A binder for this site on a PadR family transcriptional regulator from Actinomycetota had to cover chemically uneven ground. Glycines left stretches of bare backbone, tyrosines, prolines and a tryptophan presented rings, and arginine, lysine and glutamate added charges that are costly to bury without a partner.

The target sequence was: MRGVLGLCVLRTVADGDTYGYAIAQGLERAGLGTVKGGTLYPLLSRFESAGLLEAQWEPGDGGPGRKHYRLTEDGHRELREGSARWARFADLTRTRLTGHPPATGPATTPRKQP

The starting binder, a 121-residue nanobody (VHH), was: QWQLVESGGGLVQAGGSLRLSCTASGFIFIFDQFGWYRQTAGNEREWVALILRDGTPSYADSVKGRFTISRDNAKNTVYLQMNSLKPEDTAVYYCTALYIDKARGEEYEYWGQGTPVTVSS

Backbone model:
Amino acid sequence: MRGVLGLCVLRTVADGDTYGYAIAQGLERAGLGTVKGGTLYPLLSRFESAGLLEAQWEPGDGGPGRKHYRLTEDGHRELREGSARWARFADLTRTRLTGHPPATGPATTPRKQP
Amino acid sequence: QWQLVESGGGLVQAGGSLRLSCTASGFIFIFDQFGWYRQTAGNEREWVALILRDGTPSYADSVKGRFTISRDNAKNTVYLQMNSLKPEDTAVYYCTALYIDKARGEEYEYWGQGTPVTVSS
């Protein structure tokens, strides 16, 4: 899962909301509405398996534990690169839907590679 | 005293089937989620499947189509039906249960002790 919700989850973890309930609250505060556990927890599990998130938890021995996430190096890379791709797509789509020119003009950041 | 107890593991030949069970005893609340993880020697635990309170399942890509998770809320039990087993499925399988306490803003994850599964070629 690599949609915009996935990028928002990665960003929320990077900002310090590191376990499932906290992540869901962070997404809601960001205006993404209520994100159900049926969407969030499989996404977190897939990110963990893909090496984008790393978790630390205690095995069950009769006591509760929390699973805390942090981004791996690959996770930070996907957040950065994926966000740039989405921002470019969002600018293009906004122009087509609203008829307004992109928010960025000739003074925008040049392409990284000449 | 509450606990999660897995059962149903064992030795099976490739192509075979096993059904794992995990019973949550001593709990007075309904879990928001049950799940299964597995761990091979020397490796990190890998997510396998989860199932929500309403029965909606999700699976890791490596097991999708071969494994089925289900739950029986009356028995406080989660199951993992494992079909078309491969040697790569050899691992210790751990049951998990998640309780979300929205009133306190807390979440608790419970783990079983694990049940070993060996798939021979």
């Amino acid at each position: 899962m690599r949609g915009v919700l996935g990028l928002c989850v990665l960003r929320t973890v990077a900002d310090g909301d590191t376990y499932g309930y906290a992540i869901a609250q962070g997404l809601e505060r960001a205006g993404l509405g209520t994100v159900k556990g049926g969407t969030l927890y499989p996404l977190l599990s897939r990110f963990e398996s893909a090496g984008l998130l790393e978790a630390q938890w205690e095995p069950g021995d009769g006591g509760p534990g929390r699973k805390h996430y942090r981004l791996t190096e690959d996770g930070h890379r996907e957040l950065r690169e994926g966000s740039a791709r989405w921002a470019r797509f969002a600018d293009l789509t906004r122009t087509r839907l609203t008829g307004h020119p992109p928010a960025t003009g000739p003074a925008t950041t040049p392409r990284k590679q000449p | 005293q509450w606990q999660l107890v897995e059962s149903g593991g064992g030795l099976v030949q490739a192509g075979g089937s096993l059904r794992l069970s995990c019973t949550a005893s001593g709990f007075i609340f309904i879990f928001d989620q049950f799940g299964w993880y597995r761990q091979t020697a020397g490796n990190e635990r890998e997510w396998v499947a989860l199932i929500l309170r309403d029965g909606t399942p999700s699976y890791a890509d490596s097991v999708k189509g071969r494994f089925t998770i289900s739950r029986d809320n009356a028995k406080n039990t989660v199951y993992l039906q494992m079909n078309s087993l491969k040697p790569e499925d050899t691992a210790v399988y751990y049951c998990t249960a998640l309780y979300i306490d929205k009133a306190r803003g807390e979440e608790y994850e419970y783990w079983g002790q694990g049940t070993p599964v060996t798939v021979s070629s």

All structures and binding effects described here were predicted by computation, and none was measured in the laboratory. Residues are numbered sequentially along each chain, without an antibody numbering scheme. Each mutant was made from the template, meaning the best design up to that point.

In the starting model, the binder's CDR2 lay against target G38, Y41 and P42. CDR3 reached from target Y19, Y21 and Y41 to P64 and G65, while framework residues met target S45, W57 and K67.

After L52M in CDR2, the predicted affinity for the target was much higher. Leucine had touched only target G38, whereas methionine lay across G37, G38 and Y41. Its longer, unbranched side chain probably fitted better over the shallow surface that glycines leave on a helix. Although binder W111 lost contact with target W57, this mutant became the template.

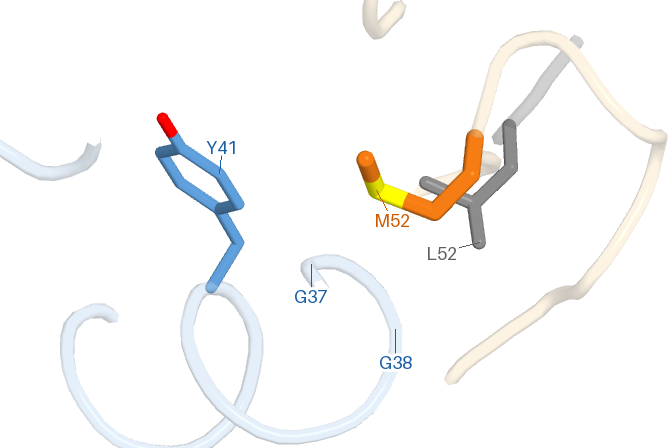
L52M beside target G37, G38 and Y41, with the old side chain in gray, the new one in orange and target residues in blue. Each close-up shows one of several predicted models, with close polar atoms joined by dashes; only those that persist from model to model count as bonds in the text.

Together, the F34M, K102R and E109Y substitutions boosted predicted affinity. In CDR3, binder E109 had formed a salt bridge with target K67. Tyrosine gave that up but still rested on K67, added packing against target W57 and made a main-chain hydrogen bond with G65. Binder Y37 and W111 also gained contact with W57, so an aromatic cluster may have helped, though no substitution was tested alone. Binder residue 102 stayed on target Y21, and residue 34 had no lasting contact. All three were carried forward.

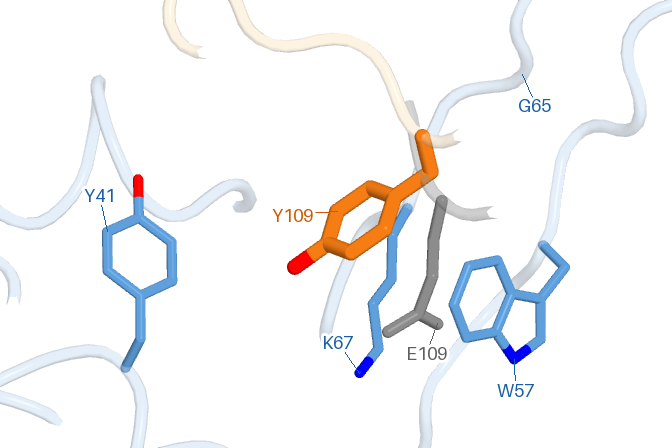
E109Y with target Y41, W57, G65 and K67.

R53I, T56V and S58D on the binder left predicted binding about level with the template. Of these CDR2 positions, 53 and 56 made no consistent contact before or after. D58 kept serine's contact with target P42 and added a salt bridge to R46. An exposed ion pair often barely repays the water it displaces, which may explain the lack of gain. The template was kept.

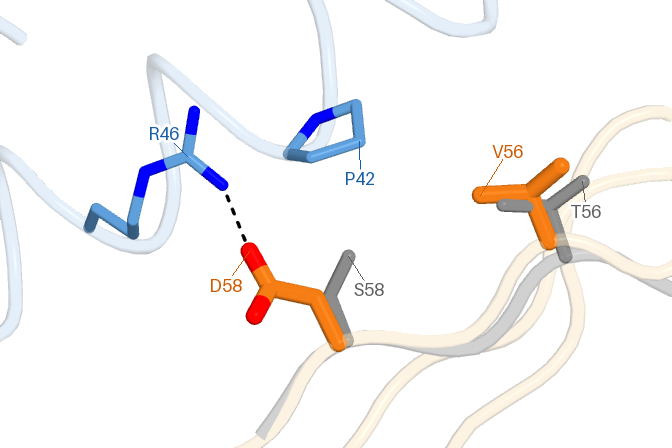
S58D and T56V with target P42 and R46.

The predicted outcome of Q33E, R53I and P57T was a more stable complex. Binder residue 33, in CDR1, only grazed target Y41 as either glutamine or glutamate, and CDR2 residues 53 and 57 had no persistent contact in either form. The contacts did not explain the gain. All three substitutions entered the template.

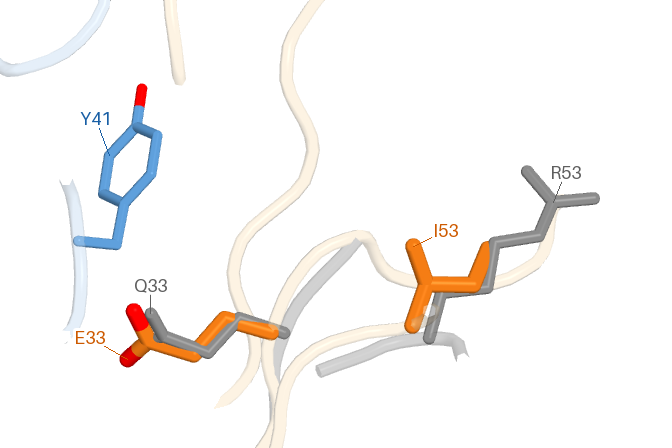
Q33E and R53I with target Y41.

After S58R, R102S and Y108R, the modelled affinity was much lower, and the template stood. Binder R58 still touched target P42 but brought a positive charge close to target R46. In CDR3, S102 scarcely reached target Y21, and R108 kept the tyrosine's contact with target P64 but lost R66. Binder E106 also lost its salt bridge to R66, and E107 its packing on target Y41. Repulsion from the target's arginines and reduced packing could both have contributed.

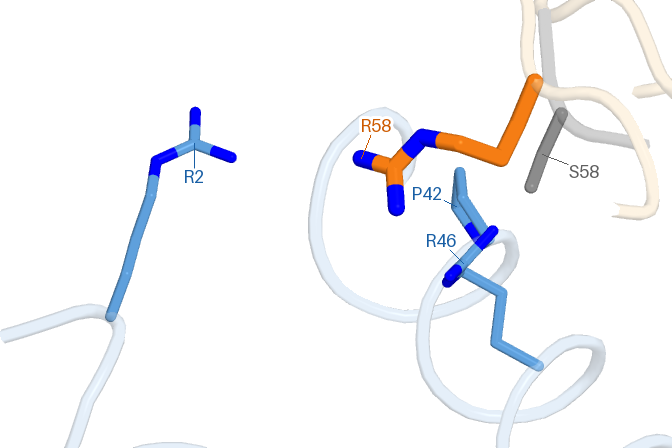
S58R with target R2, P42 and R46.

The E33Q, M52L and R102K substitutions, each restoring a starting residue, compromised predicted affinity and were not kept. Binder M52 had spanned target G37, G38, Y41 and P42, but leucine reached only G38. Contacts at binder positions 33 and 102 were unchanged, while W47 lost target S49 and E107 no longer packed on Y41. Given the earlier effect of L52M alone, losing the methionine was the likeliest cause.

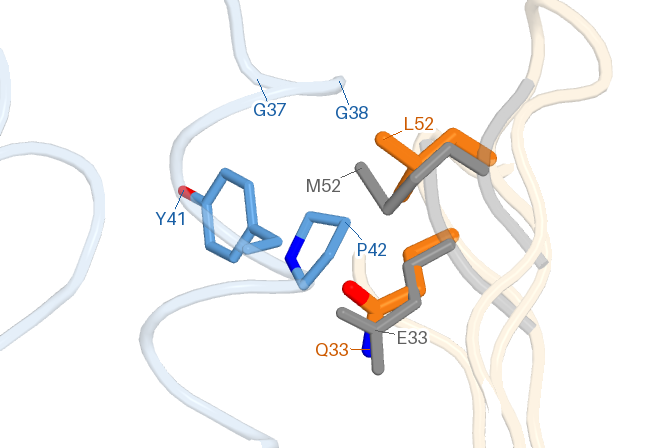
M52L and E33Q with target G37, G38, Y41 and P42.

T56N, E107I and Y108E on the binder sent predicted binding far below the template. CDR3 residue E107 had nestled against target Y19, G20 and Y41, hydrogen bonding to the backbone of G20 and Y21 and to Y41. Isoleucine's side chain could make none of those bonds. Binder Y108 had lain on target P64 and R66, while T56 only brushed G38 and P42. The mutant could not be placed reliably on the target, so its contacts were unknown.

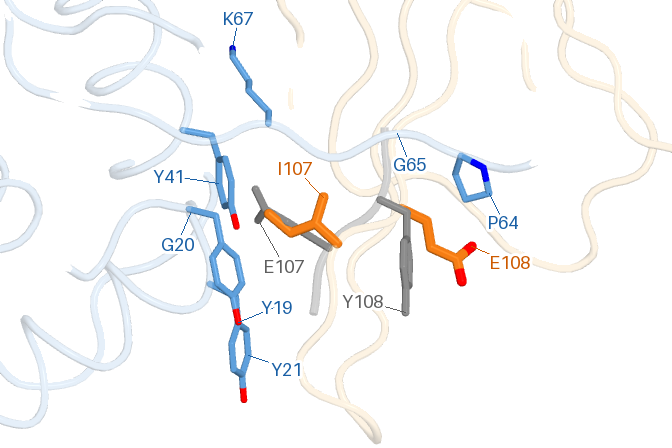
E107I and Y108E laid onto the template's pose, with target Y19, G20, Y21, Y41, P64, G65 and K67.

The computed outcome of E107T alone was a greatly destabilized complex, with no dependable binding geometry. The glutamate had sat at the start of a target helix, where free backbone NH groups typically welcome a carboxylate. Threonine, though polar, was probably too short to reach target G20 and Y21, and it lacked the charge.

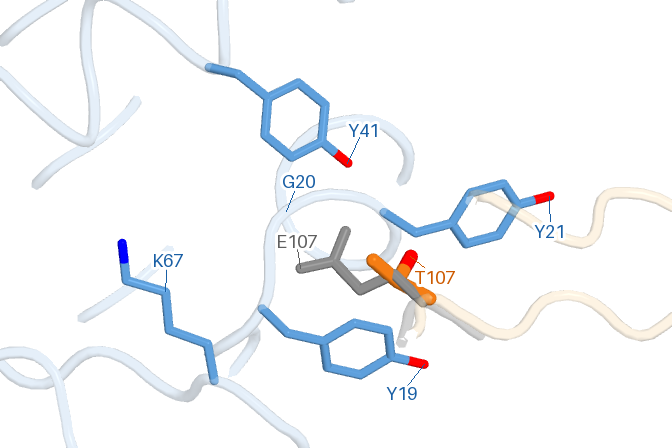
E107T laid onto the template's pose, with target Y19, G20, Y21, Y41 and K67.

After S58E, L98Y and E107S, the expected affinity was far lower, and the binder's position was uncertain. In the template, binder S58 had touched target P42, and L98 in CDR3 had leaned on target Y41. Larger residues may have crowded both places, but losing the hydrogen bonds of E107 could have been enough by itself.

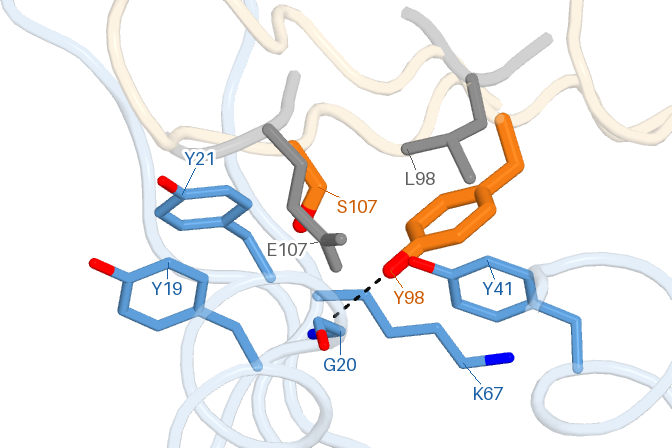
E107S and L98Y with target Y19, G20, Y21, Y41 and K67.

The D54L substitution in CDR2 severely compromised predicted affinity and left no trustworthy model of the complex. The aspartate had made only glancing contact with target G38, too little to account for the loss. Aspartates often hold turns together by bonding to nearby backbone, so this one may have shaped the loop carrying binder M52.

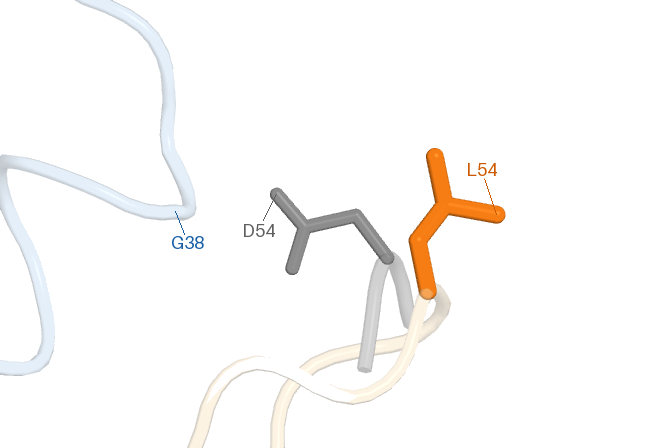
D54L laid onto the template's pose, with target G38.

E107L on the binder brought computed binding down sharply against the template, and no clear docking arrangement emerged. Leucine roughly matched glutamate in size but offered no side-chain acceptor for target Y41 or the backbone of G20 and Y21. This suggested that filling the space was insufficient without the carboxylate.

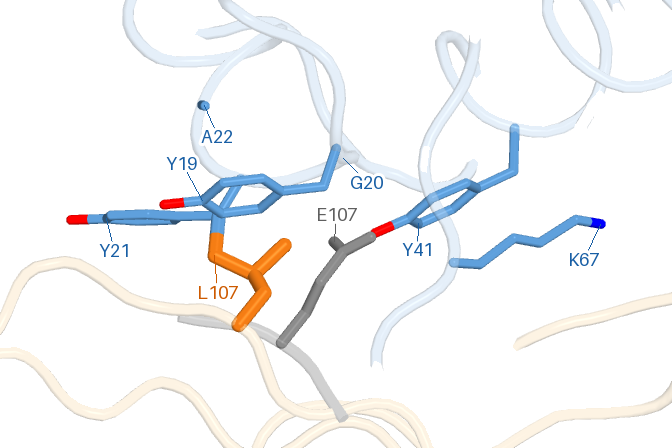
E107L with target Y19, G20, Y21, A22, Y41 and K67.

M52Y, E107W and Y109W were predicted to destabilize the complex greatly, and the new contacts could not be assigned. Rigid rings replaced both the flexible methionine over target G37 and G38 and the glutamate bonded to the target backbone. A larger ring also replaced the tyrosine against target W57 and K67. Because replacing E107 alone had been so damaging, the mutant said little about the other two substitutions.

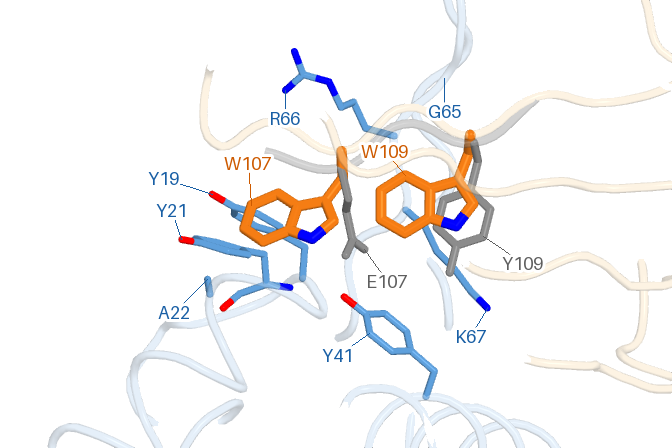
E107W and Y109W laid onto the template's pose, with target Y19, Y21, A22, Y41, G65, R66 and K67.

After S58I, I100Y and Y109K, the predicted affinity was much lower, with no well-defined complex. Binder I100 in CDR3 had fitted against target Y21 and Y41, where a tyrosine may have been too large. Y109K removed the ring next to target W57 and could have put a like charge beside K67, while S58I added bulk by target P42. These possible effects could not be separated.

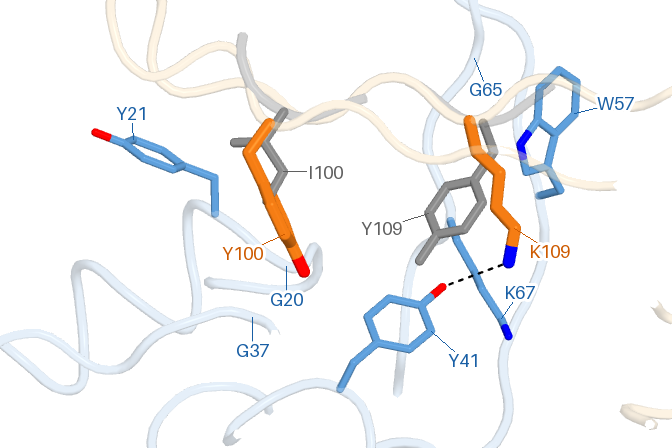
Y109K and I100Y with target G20, Y21, G37, Y41, W57, G65 and K67.

The M52Q, I100A and Y110M substitutions badly compromised modelled affinity, leaving the binder's orientation unresolved. Each altered a packing residue. Glutamine made position 52 polar, alanine removed most of the side chain that had met target Y21 and Y41, and methionine replaced a CDR3 ring resting on target P64. Lost nonpolar contact was a plausible shared cause.

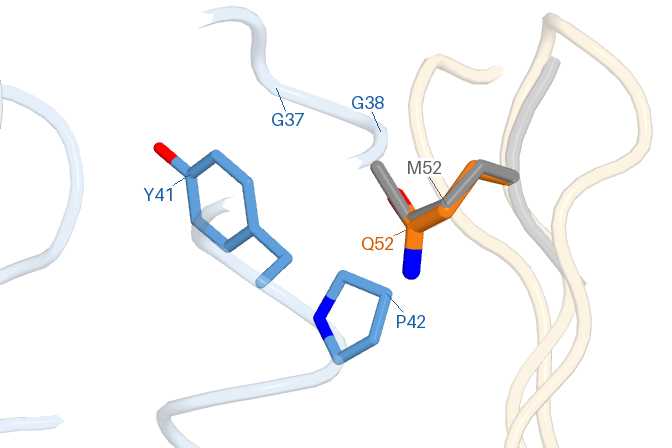
M52Q laid onto the template's pose, with target G37, G38, Y41 and P42.

S58Y on the binder put expected binding far below the template, and no reliable structure resulted. The small serine had sat against target P42, near R46, and a tyrosine ring probably did not fit beside that helix. Limited room was consistent with the other mutants here: the one with aspartate had held level, while those with arginine, glutamate or isoleucine had fared poorly, although all carried other substitutions.

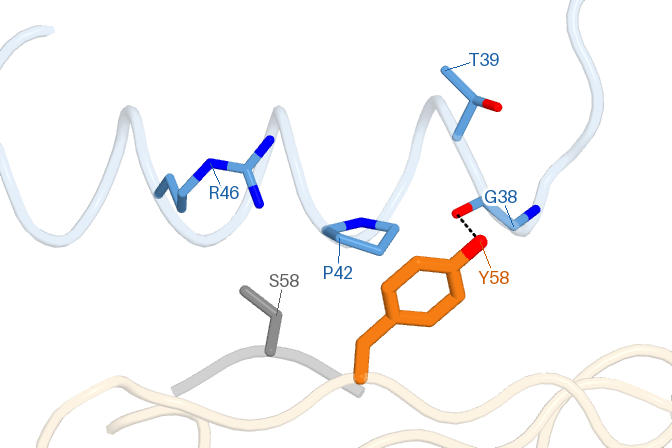
S58Y with target G38, T39, P42 and R46.

The predicted outcome of M52L, T56I and R102K was a less stable complex. Binder L52 retained target G38 and P42 but lost G37 and Y41, and E107 again lost its packing on Y41. I56 pressed more firmly on target G38 than threonine had, and K102 remained on Y21. The smaller footprint of leucine was again the probable cause, though R102K accompanied both reversions and could have contributed.

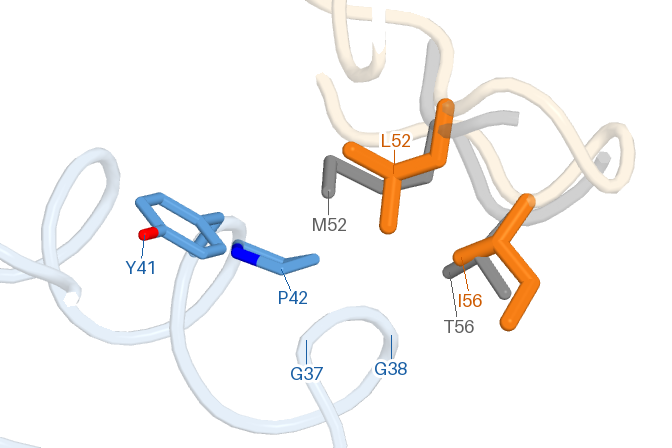
M52L and T56I with target G37, G38, Y41 and P42.

After E33D, Y108D and Y109R, the computed affinity was far lower, and the mutant had no convincing placement. The two binder tyrosines had covered target P64, R66, W57 and K67. Charged replacements probably sacrificed that packing, and R109 may also have been repelled by K67. Binder E33 had only skimmed target Y41, so the effect of shortening it was unclear.

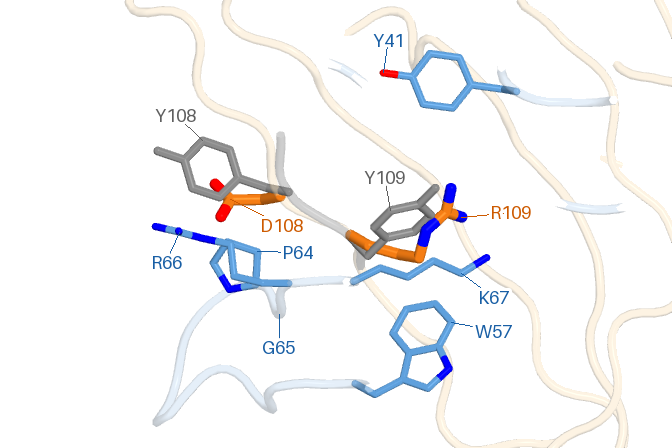
Y109R and Y108D laid onto the template's pose, with target Y41, W57, P64, G65, R66 and K67.

The R102L substitution in CDR3 strongly compromised predicted affinity. Arginine had lain against target Y21, whereas leucine found no steady partner, and binder I100 lost its hold on Y21 too. Lysine had maintained the contact from position 102 and serine had nearly lost it, so this tyrosine appeared to suit a long, positively charged neighbor, perhaps through a cation–π interaction.

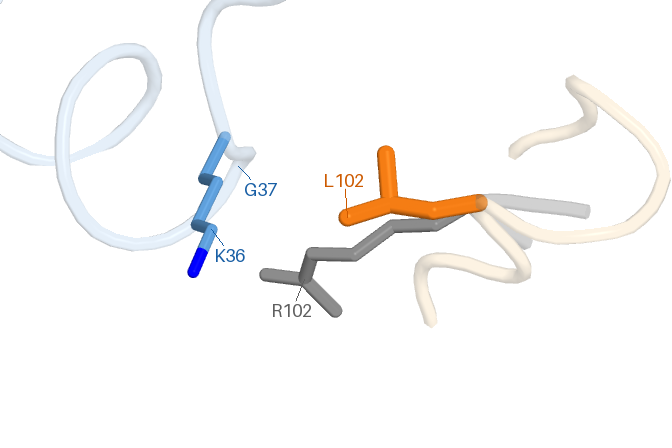
R102L with target K36 and G37, the template laid onto the mutant's pose.

The best design overall was the template established by Q33E, R53I and P57T, which also carried L52M, F34M, K102R and E109Y. It was predicted to bind far better than the starting nanobody, and its interface was modelled with confidence.

Its sequence was: QWQLVESGGGLVQAGGSLRLSCTASGFIFIFDEMGWYRQTAGNEREWVALIMIDGTTSYADSVKGRFTISRDNAKNTVYLQMNSLKPEDTAVYYCTALYIDRARGEEYYYWGQGTPVTVSS

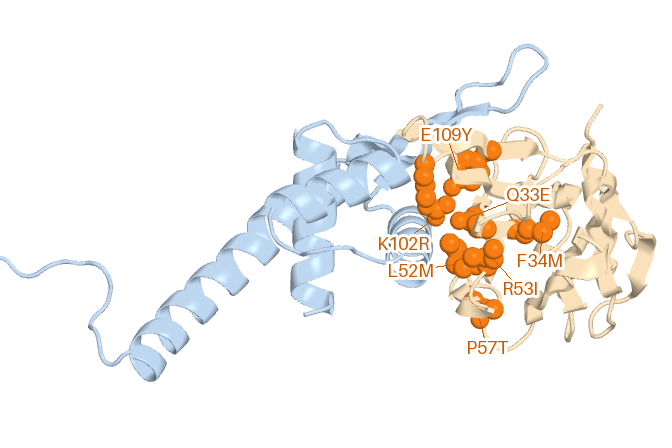
The whole final complex, with the target in pale blue, the binder in pale orange and side chains that differ from the start as orange spheres.

The predictions favored a binder anchored by glutamate at 107, hydrogen bonded to target Y41 and the backbone of G20 and Y21, with a flexible methionine at 52 spread over target G37, G38, Y41 and P42. They also favored a long cationic side chain at 102 against target Y21, a small residue at 58 beside target P42, and retention of aspartate at 54. With less certainty, since the evidence came from combined substitutions, they favored aliphatic binder residues at 98 and 100 against target Y41, and tyrosines at 108 to 110 over target W57, P64, R66 and K67. The changes to avoid were replacing binder E107, putting leucine at 52, 54 or 102, adding a bulky ring at 58, and probably bringing positive charge near target R46, R66 or K67.